How a nanobody meets a FeoA-like domain, one swap at a time

What is the target? It is a ferrous iron transporter FeoA-like domain-containing protein, and the sequence shown may be one domain of it. FeoA proteins are small bacterial proteins associated with ferrous iron uptake.

Target sequence: MKTLKATPCGQTVKVVKIENKGPIKRRIMDMGITKGVNIFVRKVAPLGDPIEVTVRGYELSLRKADAESIIVE

What is the binder? It is a nanobody of 122 residues, numbered here sequentially along the chain.

Starting binder sequence: QVQLQESGGGLVQAGGSLRLSCAASGSVSRIFFAGWYRQAPGKEREFVATIFSDGRTYYADSVKGRFTISRDNAKNTVYLQMNSLKPEDTAVYYCAVVLRSEDDDEDFYEYWGQGTQVTVSS

This is the structural model for those sequences.
Amino acid sequence: MKTLKATPCGQTVKVVKIENKGPIKRRIMDMGITKGVNIFVRKVAPLGDPIEVTVRGYELSLRKADAESIIVE
Amino acid sequence: QVQLQESGGGLVQAGGSLRLSCAASGSVSRIFFAGWYRQAPGKEREFVATIFSDGRTYYADSVKGRFTISRDNAKNTVYLQMNSLKPEDTAVYYCAVVLRSEDDDEDFYEYWGQGTQVTVSS
Repeated sequence: MKTLKATPCGQTVKVVKIENKGPIKRRIMDMGITKGVNIFVRKVAPLGDPIEVTVRGYELSLRKADAESIIVE
Repeated sequence: QVQLQESGGGLVQAGGSLRLSCAASGSVSRIFFAGWYRQAPGKEREFVATIFSDGRTYYADSVKGRFTISRDNAKNTVYLQMNSLKPEDTAVYYCAVVLRSEDDDEDFYEYWGQGTQVTVSS
């Protein structure tokens, strides 16, 4: 199982689950990142943070700590 | 059960305005994120606008500055104000919402409306 943080740019992956609980999971879900949604990794900044993605048609900038909690396939 | 009712579509001349509404009814706890998508004949459905529960909004580049998404939490209704309409905006517009389950706050339900036609004549 891999995380969104570990996903190379240019790949589309599907969310399997969010591994964290409580406020961090809630924040991720409030951005529209829920089980089964596709995420395209557009680019990753030089230090791996932030990670810019497209989800549900819109663009988000994610912290790598949040991306570590997003399990993908 | 949750039902979405889109309204406000129709025929309008270029440069005109329309306001779309998407009312959620049934066993809703609350809309925590909502968006509008559109599909022109022979094209894939494309993103138009979204609004998050914290009030943040995002727009497709093609509609920025012309369209405004908003919400009325008391009515469980999401709006899309469409100004300066162009023939290229002609499409069926779909509302999509994600609701948190009342029984388990880790469960989410995604619903789509049936669509409302917007036609912009030149």

Where does the binder sit, and what does that surface offer? The site combines helix residues K25, R26, M29, D30 and M31, strand residues Y58, E59 and L60, and loop residues G32, T34, R56 and G57. It is a mixed surface: M29, M31, Y58 and L60 offer greasy contact, K25, R26 and R56 carry positive charge, and D30 and E59 carry negative charge.

How does the starting binder use it? Its F52, in CDR2, lies against target M31, Y58 and L60, while framework F47 covers target G57 and Y58. In CDR1, F32 touches M29 and D30, and F33 touches R56 and Y58. The charged CDR3 pairs R100 with target D30, D105 with R26, E106 with K25 and E110 with R56. Framework Y37 also meets R56, with a hydrogen bond to its backbone.

How far can the answers below be trusted? Structures and outcomes alike are computed by a model, not measured at the bench, so each answer is a prediction. Each mutant is compared with the reference, meaning the best design so far, which at first is the starting binder.

The binder's own Y58, in CDR2, rests on target Y58 and L60. Does the swap Y58→L raise, lower or preserve predicted binding to the target?

It is predicted to raise it, plainly, and this mutant becomes the reference. L58 still rests on target Y58 but no longer on L60. Elsewhere, S53 gains a hydrogen bond to D30 and D107 a salt bridge with K35, while F32 loses its contact with D30 and R100 its salt bridge there. Leucine has no hydroxyl to accommodate beside the target's tyrosine, which may help.

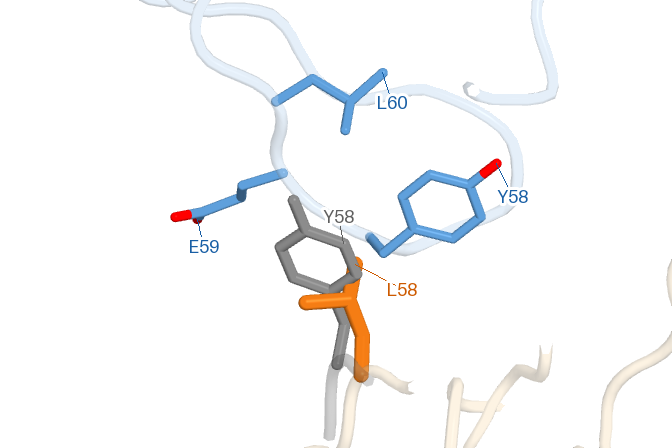
Close-up of Y58→L, with the old side chain gray, the new one orange and target residues Y58, E59 and L60 blue. Throughout, dashed lines are the polar contacts of just the one model drawn; the text goes by what most predictions agree on, which may be fewer bonds.

In this reference, S53 in CDR2 makes a hydrogen bond to target D30. What happens to predicted affinity when S53→R is introduced into the binder?

Predicted affinity holds steady, so the reference stays as it was. R53 forms a salt bridge with D30 but also comes close to target R26, which has the same positive charge. Attraction to one and repulsion from the other may roughly cancel.

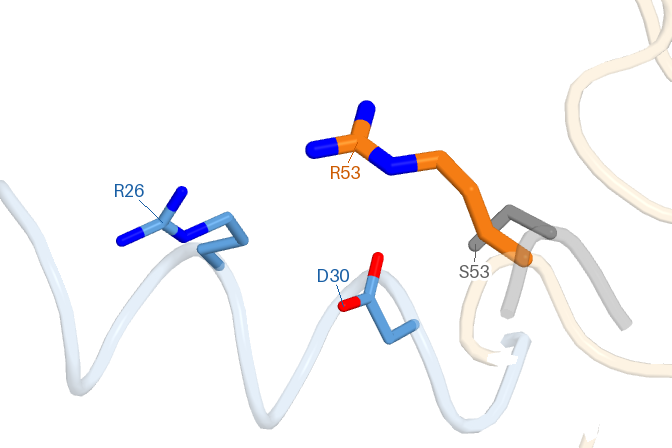
Close-up of S53→R, with target residues R26 and D30.

Now two swaps arrive together: L58→V in CDR2 and V98→P in CDR3. In the reference, L58 rests on target Y58, and V98 only grazes target R56. What is the predicted consequence for binding?

Decline, and a plain one; the reference is kept. The model does not place either new side chain with confidence, so their contacts cannot be read. Valine is smaller than leucine and proline is more rigid than valine, so either could contribute, but the pair does not show which one matters.

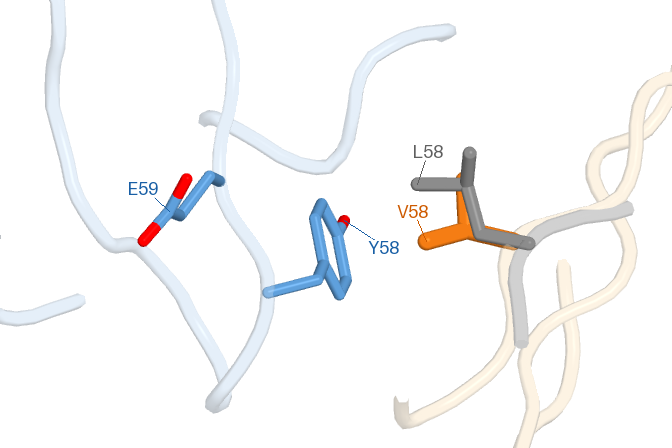
Close-up of L58→V, with target residues Y58 and E59.

F52, in CDR2, lies against target M31 and Y58. Does the swap F52→Y raise, lower or preserve predicted binding?

It is predicted to lower it, plainly, and the reference stands. Y52 touches the same two residues, so the listed contacts do not explain the loss. One possible reason is that tyrosine's added hydroxyl is less at home than phenylalanine's plain ring in this greasy spot.

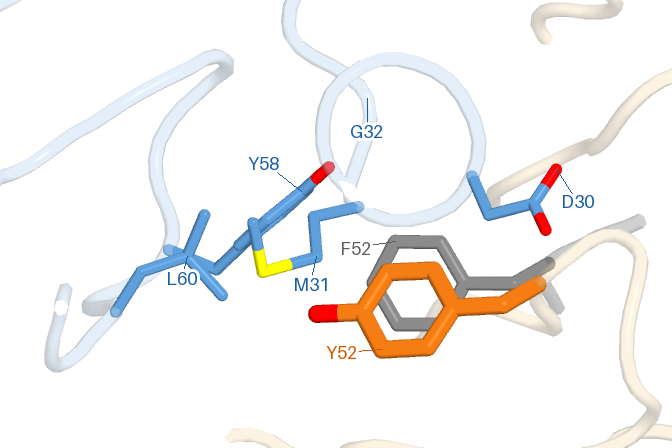
Close-up of F52→Y, with target residues D30, M31, G32, Y58 and L60.

F108, in CDR3, touches target M29 and T34. What happens to predicted affinity when F108→L is made?

Predicted affinity holds steady, and the reference does not change. L108 keeps its contact with T34 but gives up M29, and D107 loses its salt bridge with K35. Leucine is still hydrophobic, which may be enough here.

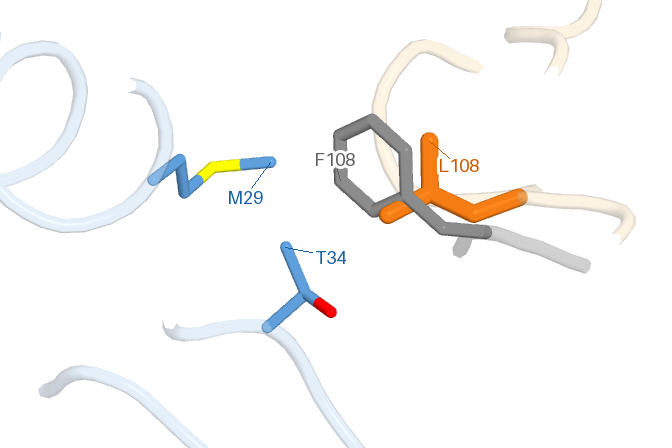
Close-up of F108→L, with target residues M29 and T34.

Next comes a double mutant, F33→Y in CDR1 with F108→S in CDR3. F33 touches target G32 and R56, and F108 again touches M29 and T34. Describe the predicted effect on binding.

None, or close to it, so the reference remains. Y33 rests on target R56 and Y58, while S108 touches T34 and hydrogen-bonds to it. F32 also reaches T34, R100 regains its salt bridge with D30, and D105 pairs with K25. These gains may make up for the lost greasy contact with M29, though the pair cannot say what each swap does alone.

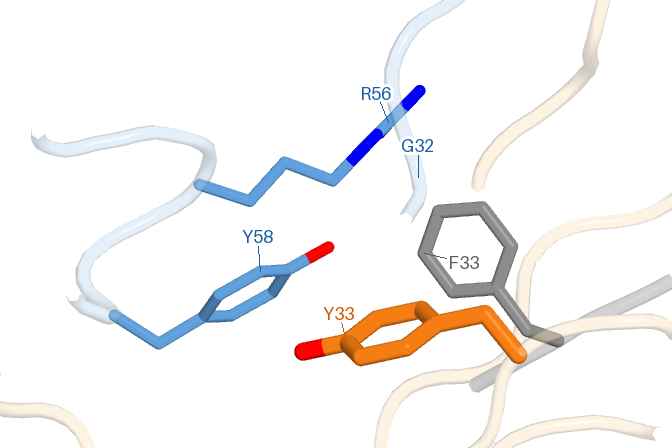
Close-up of F33→Y, with target residues G32, R56 and Y58.

D107, in CDR3, forms a salt bridge with target K35. Does D107→W raise, lower or preserve predicted binding?

It is predicted to preserve it, and the reference is unchanged. W107 lies against K35 instead of pairing with its charge. One kind of contact with the lysine seems to stand in for the other.

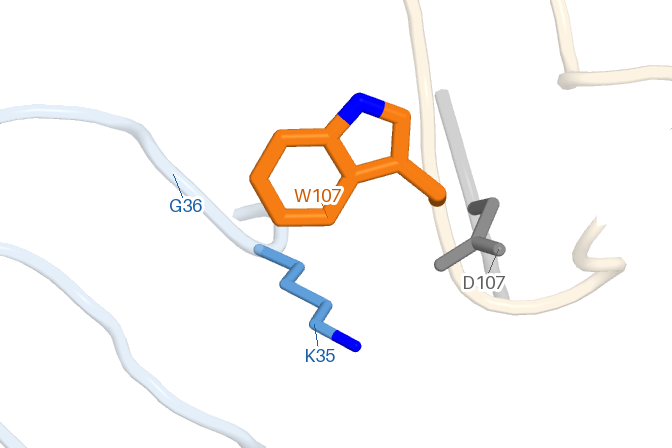
Close-up of D107→W, with target residues K35 and G36.

Two CDR2 swaps are now made together: F52→Q and L58→D. F52 lies against target M31 and Y58, and L58 against Y58. What happens to predicted affinity?

Predicted affinity falls, and by a large margin; the reference holds. Neither new side chain has a position the model is sure of. Replacing two hydrophobic side chains with a polar one and a charged one probably costs the greasy contact that this patch offers, but the loss cannot be divided between them.

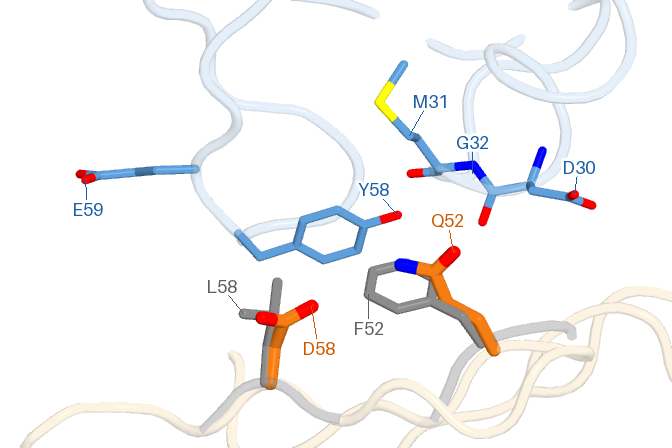
Close-up of F52→Q and L58→D, the mutant laid onto the earlier design's pose, with target residues D30, M31, G32, Y58 and E59.

V98, in CDR3, just grazes target R56. What does the swap V98→L do to predicted binding?

Improvement, and a large one: this mutant is the new reference. L98 now rests firmly on R56. F32 regains contact with D30, and R100 its salt bridge with D30, though R100 also sits near the like charge of R26. D107 loses its salt bridge with K35. Leucine's larger hydrophobic side chain probably fills space beside R56 that valine leaves open.

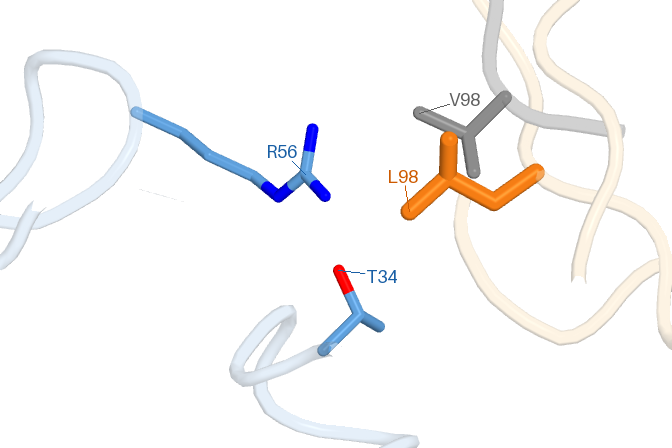
Close-up of V98→L, with target residues T34 and R56.

S101, in CDR3, has no steady contact with the target. Does S101→D raise, lower or preserve predicted binding to it?

It is predicted to lower it, plainly, so the reference is retained. D101 has no steady contact either, and the only listed change is that F33 no longer touches G32. That is too little to explain the result.

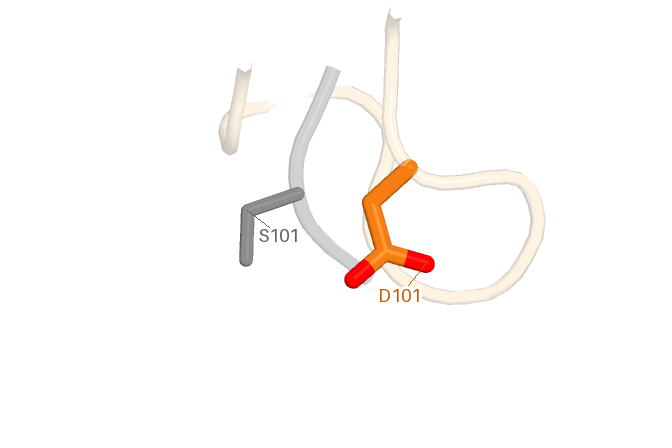
Close-up of S101→D, with no target residue close enough to be drawn.

L98 now rests on target R56. What happens to predicted affinity when L98→T is introduced?

Predicted affinity falls a long way, and the reference stays. T98 makes a hydrogen bond to R56, and D107 recovers its salt bridge with K35. Against that, F32 loses D30, F33 loses target Y58, R100 is no longer near R26, and binder D54 comes close to the like charge of D30. Threonine is smaller and more polar than leucine, and its hydrogen bond does not appear to repay the lost hydrophobic contact.

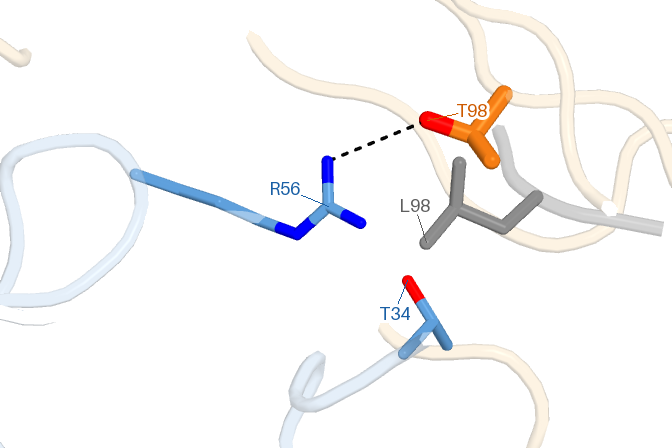
Close-up of L98→T, with target residues T34 and R56.

Another pair: F32→V in CDR1 and D107→E in CDR3. F32 touches target M29, D30 and T34, while D107 has no steady contact in this reference. What is the predicted binding consequence?

Improvement, a plain one, and the double mutant becomes the reference. V32 keeps only the contact with D30, and E107 has no steady contact. E106 gains contact with M29, while F33 loses G32. A smaller side chain at 32 may leave room for E106 to reach M29, but neither swap was tried alone in this reference, so the credit stays shared.

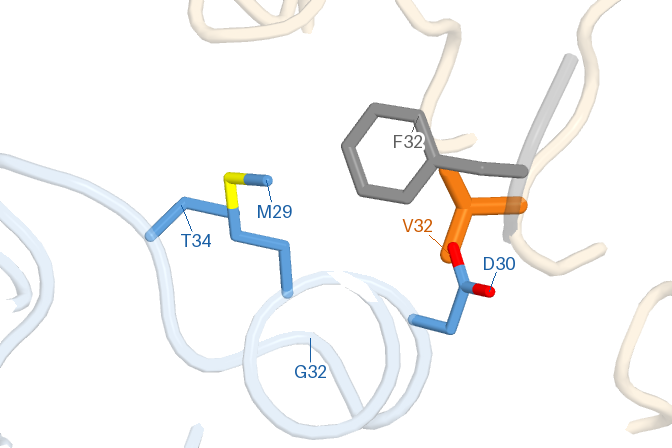
Close-up of F32→V, with target residues M29, D30, G32 and T34.

S101→D returns, this time in the updated reference, where S101 still has no steady contact with the target. Does it raise, lower or preserve predicted binding?

It is predicted to preserve it, and the reference does not move. D101 again has no steady contact, and no other contact changes. The same swap looked harmful in the previous reference, so its effect seems to depend on the surrounding design, for reasons the contacts do not show.

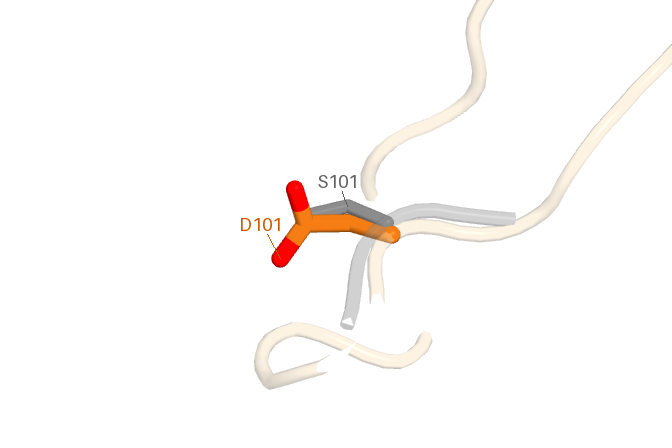
Close-up of S101→D in the updated reference, with no target residue close enough to be drawn.

F33→L in CDR1 is now paired with S53→R in CDR2. F33 rests on target R56 and Y58, and S53 has no steady contact here. What happens to predicted affinity?

Predicted affinity holds steady, leaving the reference in place. L33 makes only light contact with D30, M31, G32 and Y58, and R53 finds no steady partner. T50 gains contact with target Y58, while V32 loses D30. Leucine keeps position 33 hydrophobic, which may be why the change is tolerated.

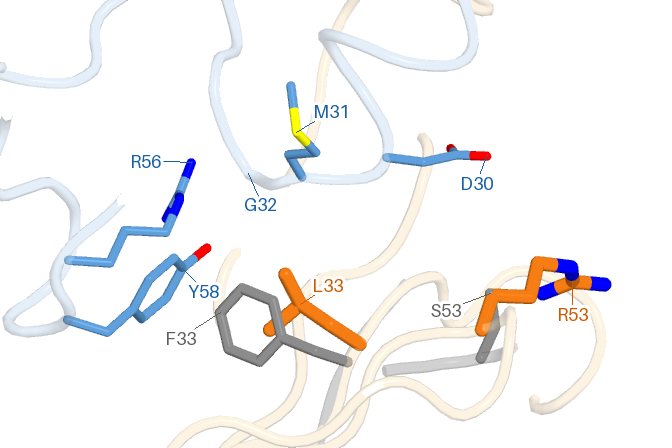
Close-up of F33→L and S53→R, with target residues D30, M31, G32, R56 and Y58.

Position 33 changes again, with F33→D alongside R56→F in CDR2. F33 rests on target R56 and Y58, and the binder's own R56 lightly touches target M31. Describe the predicted effect on binding.

Decline, and a severe one; the reference survives. The model gives neither D33 nor F56 a reliable position. An acidic side chain is a poor replacement for a greasy ring against target Y58, so F33→D is a plausible cause, but the pair does not isolate it.

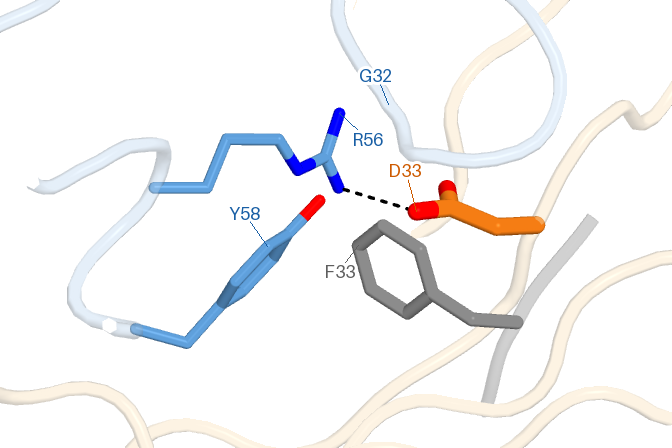
Close-up of F33→D, with target residues G32, R56 and Y58.

R30, in CDR1, has no steady contact with the target. Does R30→G raise, lower or preserve predicted binding?

It is predicted to preserve it, and the reference carries on. G30 has no steady contact either, and nothing else in the interface changes. A side chain that does not engage the target probably has little to lose.

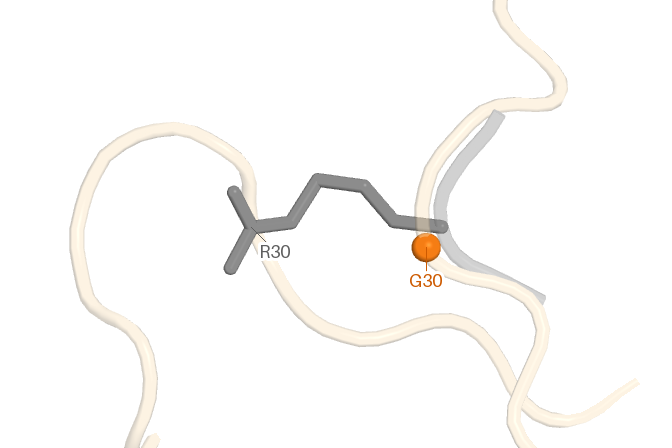
Close-up of R30→G, with no target residue close enough to be drawn.

F33→L comes back, now with R56→L in CDR2. F33 rests on target R56 and Y58, and binder R56 lightly touches target M31. What happens to predicted affinity?

Predicted affinity holds steady, and the reference is the same as before. L33 again makes light contact with D30, M31, G32 and Y58, while L56 has no steady contact. T50 gains target Y58, and R100 no longer rests on R26, though its salt bridge with D30 remains. As before, a hydrophobic residue at 33 seems to be enough.

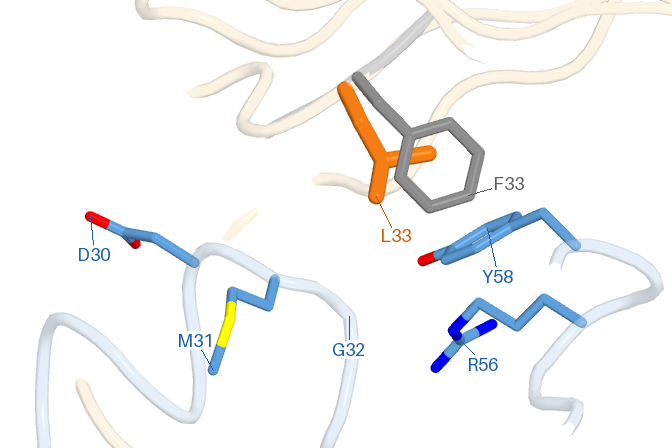
Close-up of F33→L, with target residues D30, M31, G32, R56 and Y58.

L98, in CDR3, rests on target R56. What is the predicted consequence of L98→A?

Decline, a plain one, so the reference is not replaced. A98 has no steady contact. F33 gains G32, D104 a salt bridge with K35, and E106 a backbone-to-backbone hydrogen bond with K35, but V32 loses D30, and R100 loses both its contact with R26 and its salt bridge with D30. Alanine is probably too small to cover R56 as leucine does.

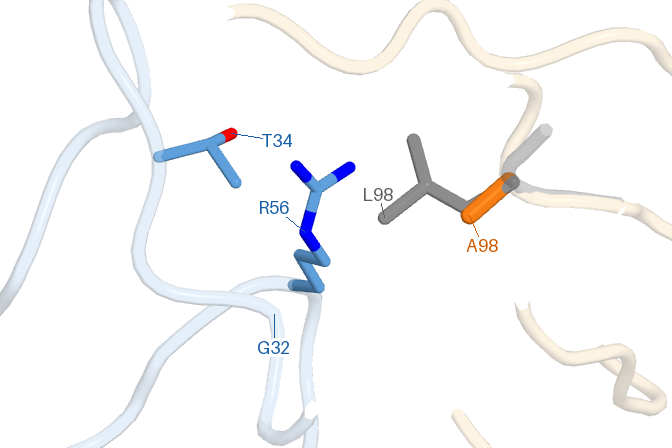
Close-up of L98→A, with target residues G32, T34 and R56.

Which design is the overall best? It is the reference that carries Y58→L, V98→L, F32→V and D107→E. It is predicted to bind far better than the starting binder, and its modelled interface is confident.

Final binder sequence: QVQLQESGGGLVQAGGSLRLSCAASGSVSRIVFAGWYRQAPGKEREFVATIFSDGRTLYADSVKGRFTISRDNAKNTVYLQMNSLKPEDTAVYYCAVLLRSEDDDEEFYEYWGQGTQVTVSS

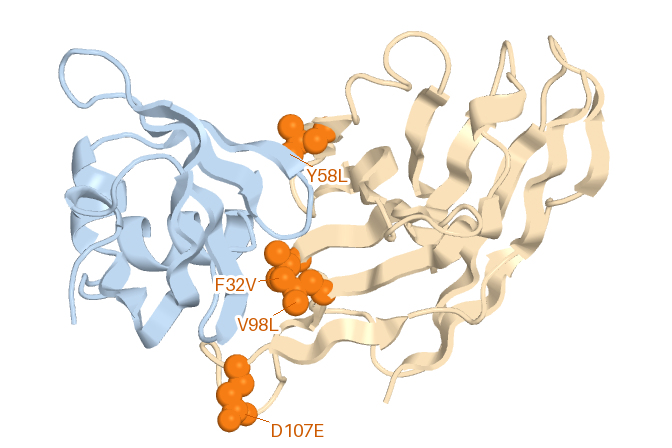
The whole final complex, target pale blue and binder pale orange, with the side chains that differ from the start shown as orange spheres.

What does this target want from a binder? Above all, the predictions favor a leucine at binder position 98, resting on target R56. Valine, threonine and alanine all fare worse there, which points to hydrophobic bulk rather than a hydrogen bond. Proline was tried only as part of a losing pair.

What suits target Y58 and M31? The predictions favor phenylalanine at binder position 52 and leucine at 58. Even tyrosine at 52 is costly, and leucine beats tyrosine at 58. Polar or charged residues look unwise in this patch, although glutamine at 52 and aspartate at 58 were tested only together. Position 33 appears to need a hydrophobic or aromatic side chain: tyrosine and leucine are tolerated in double mutants, while aspartate appears only in a mutant that fails badly.

Where is there more freedom? Position 108 accepts leucine alone, and serine alongside F33→Y. Position 53 accepts arginine without gaining from it, and R30 can become glycine. Position 107 tolerates tryptophan, while valine at 32 and glutamate at 107 help as a pair, with their separate shares unknown. Aspartate at 101 offers no gain and was harmful in one reference.

And the charges? In the final model, R100 pairs with target D30, E106 with K25 and E110 with R56, while Y37 and F47 support the contact from the framework. None of these five was varied, so their importance is inferred from contacts alone. The sensible reading is to keep them, to match each charge with its opposite, and to avoid giving up greasy contact at 52, 58 and 98 for a new polar one.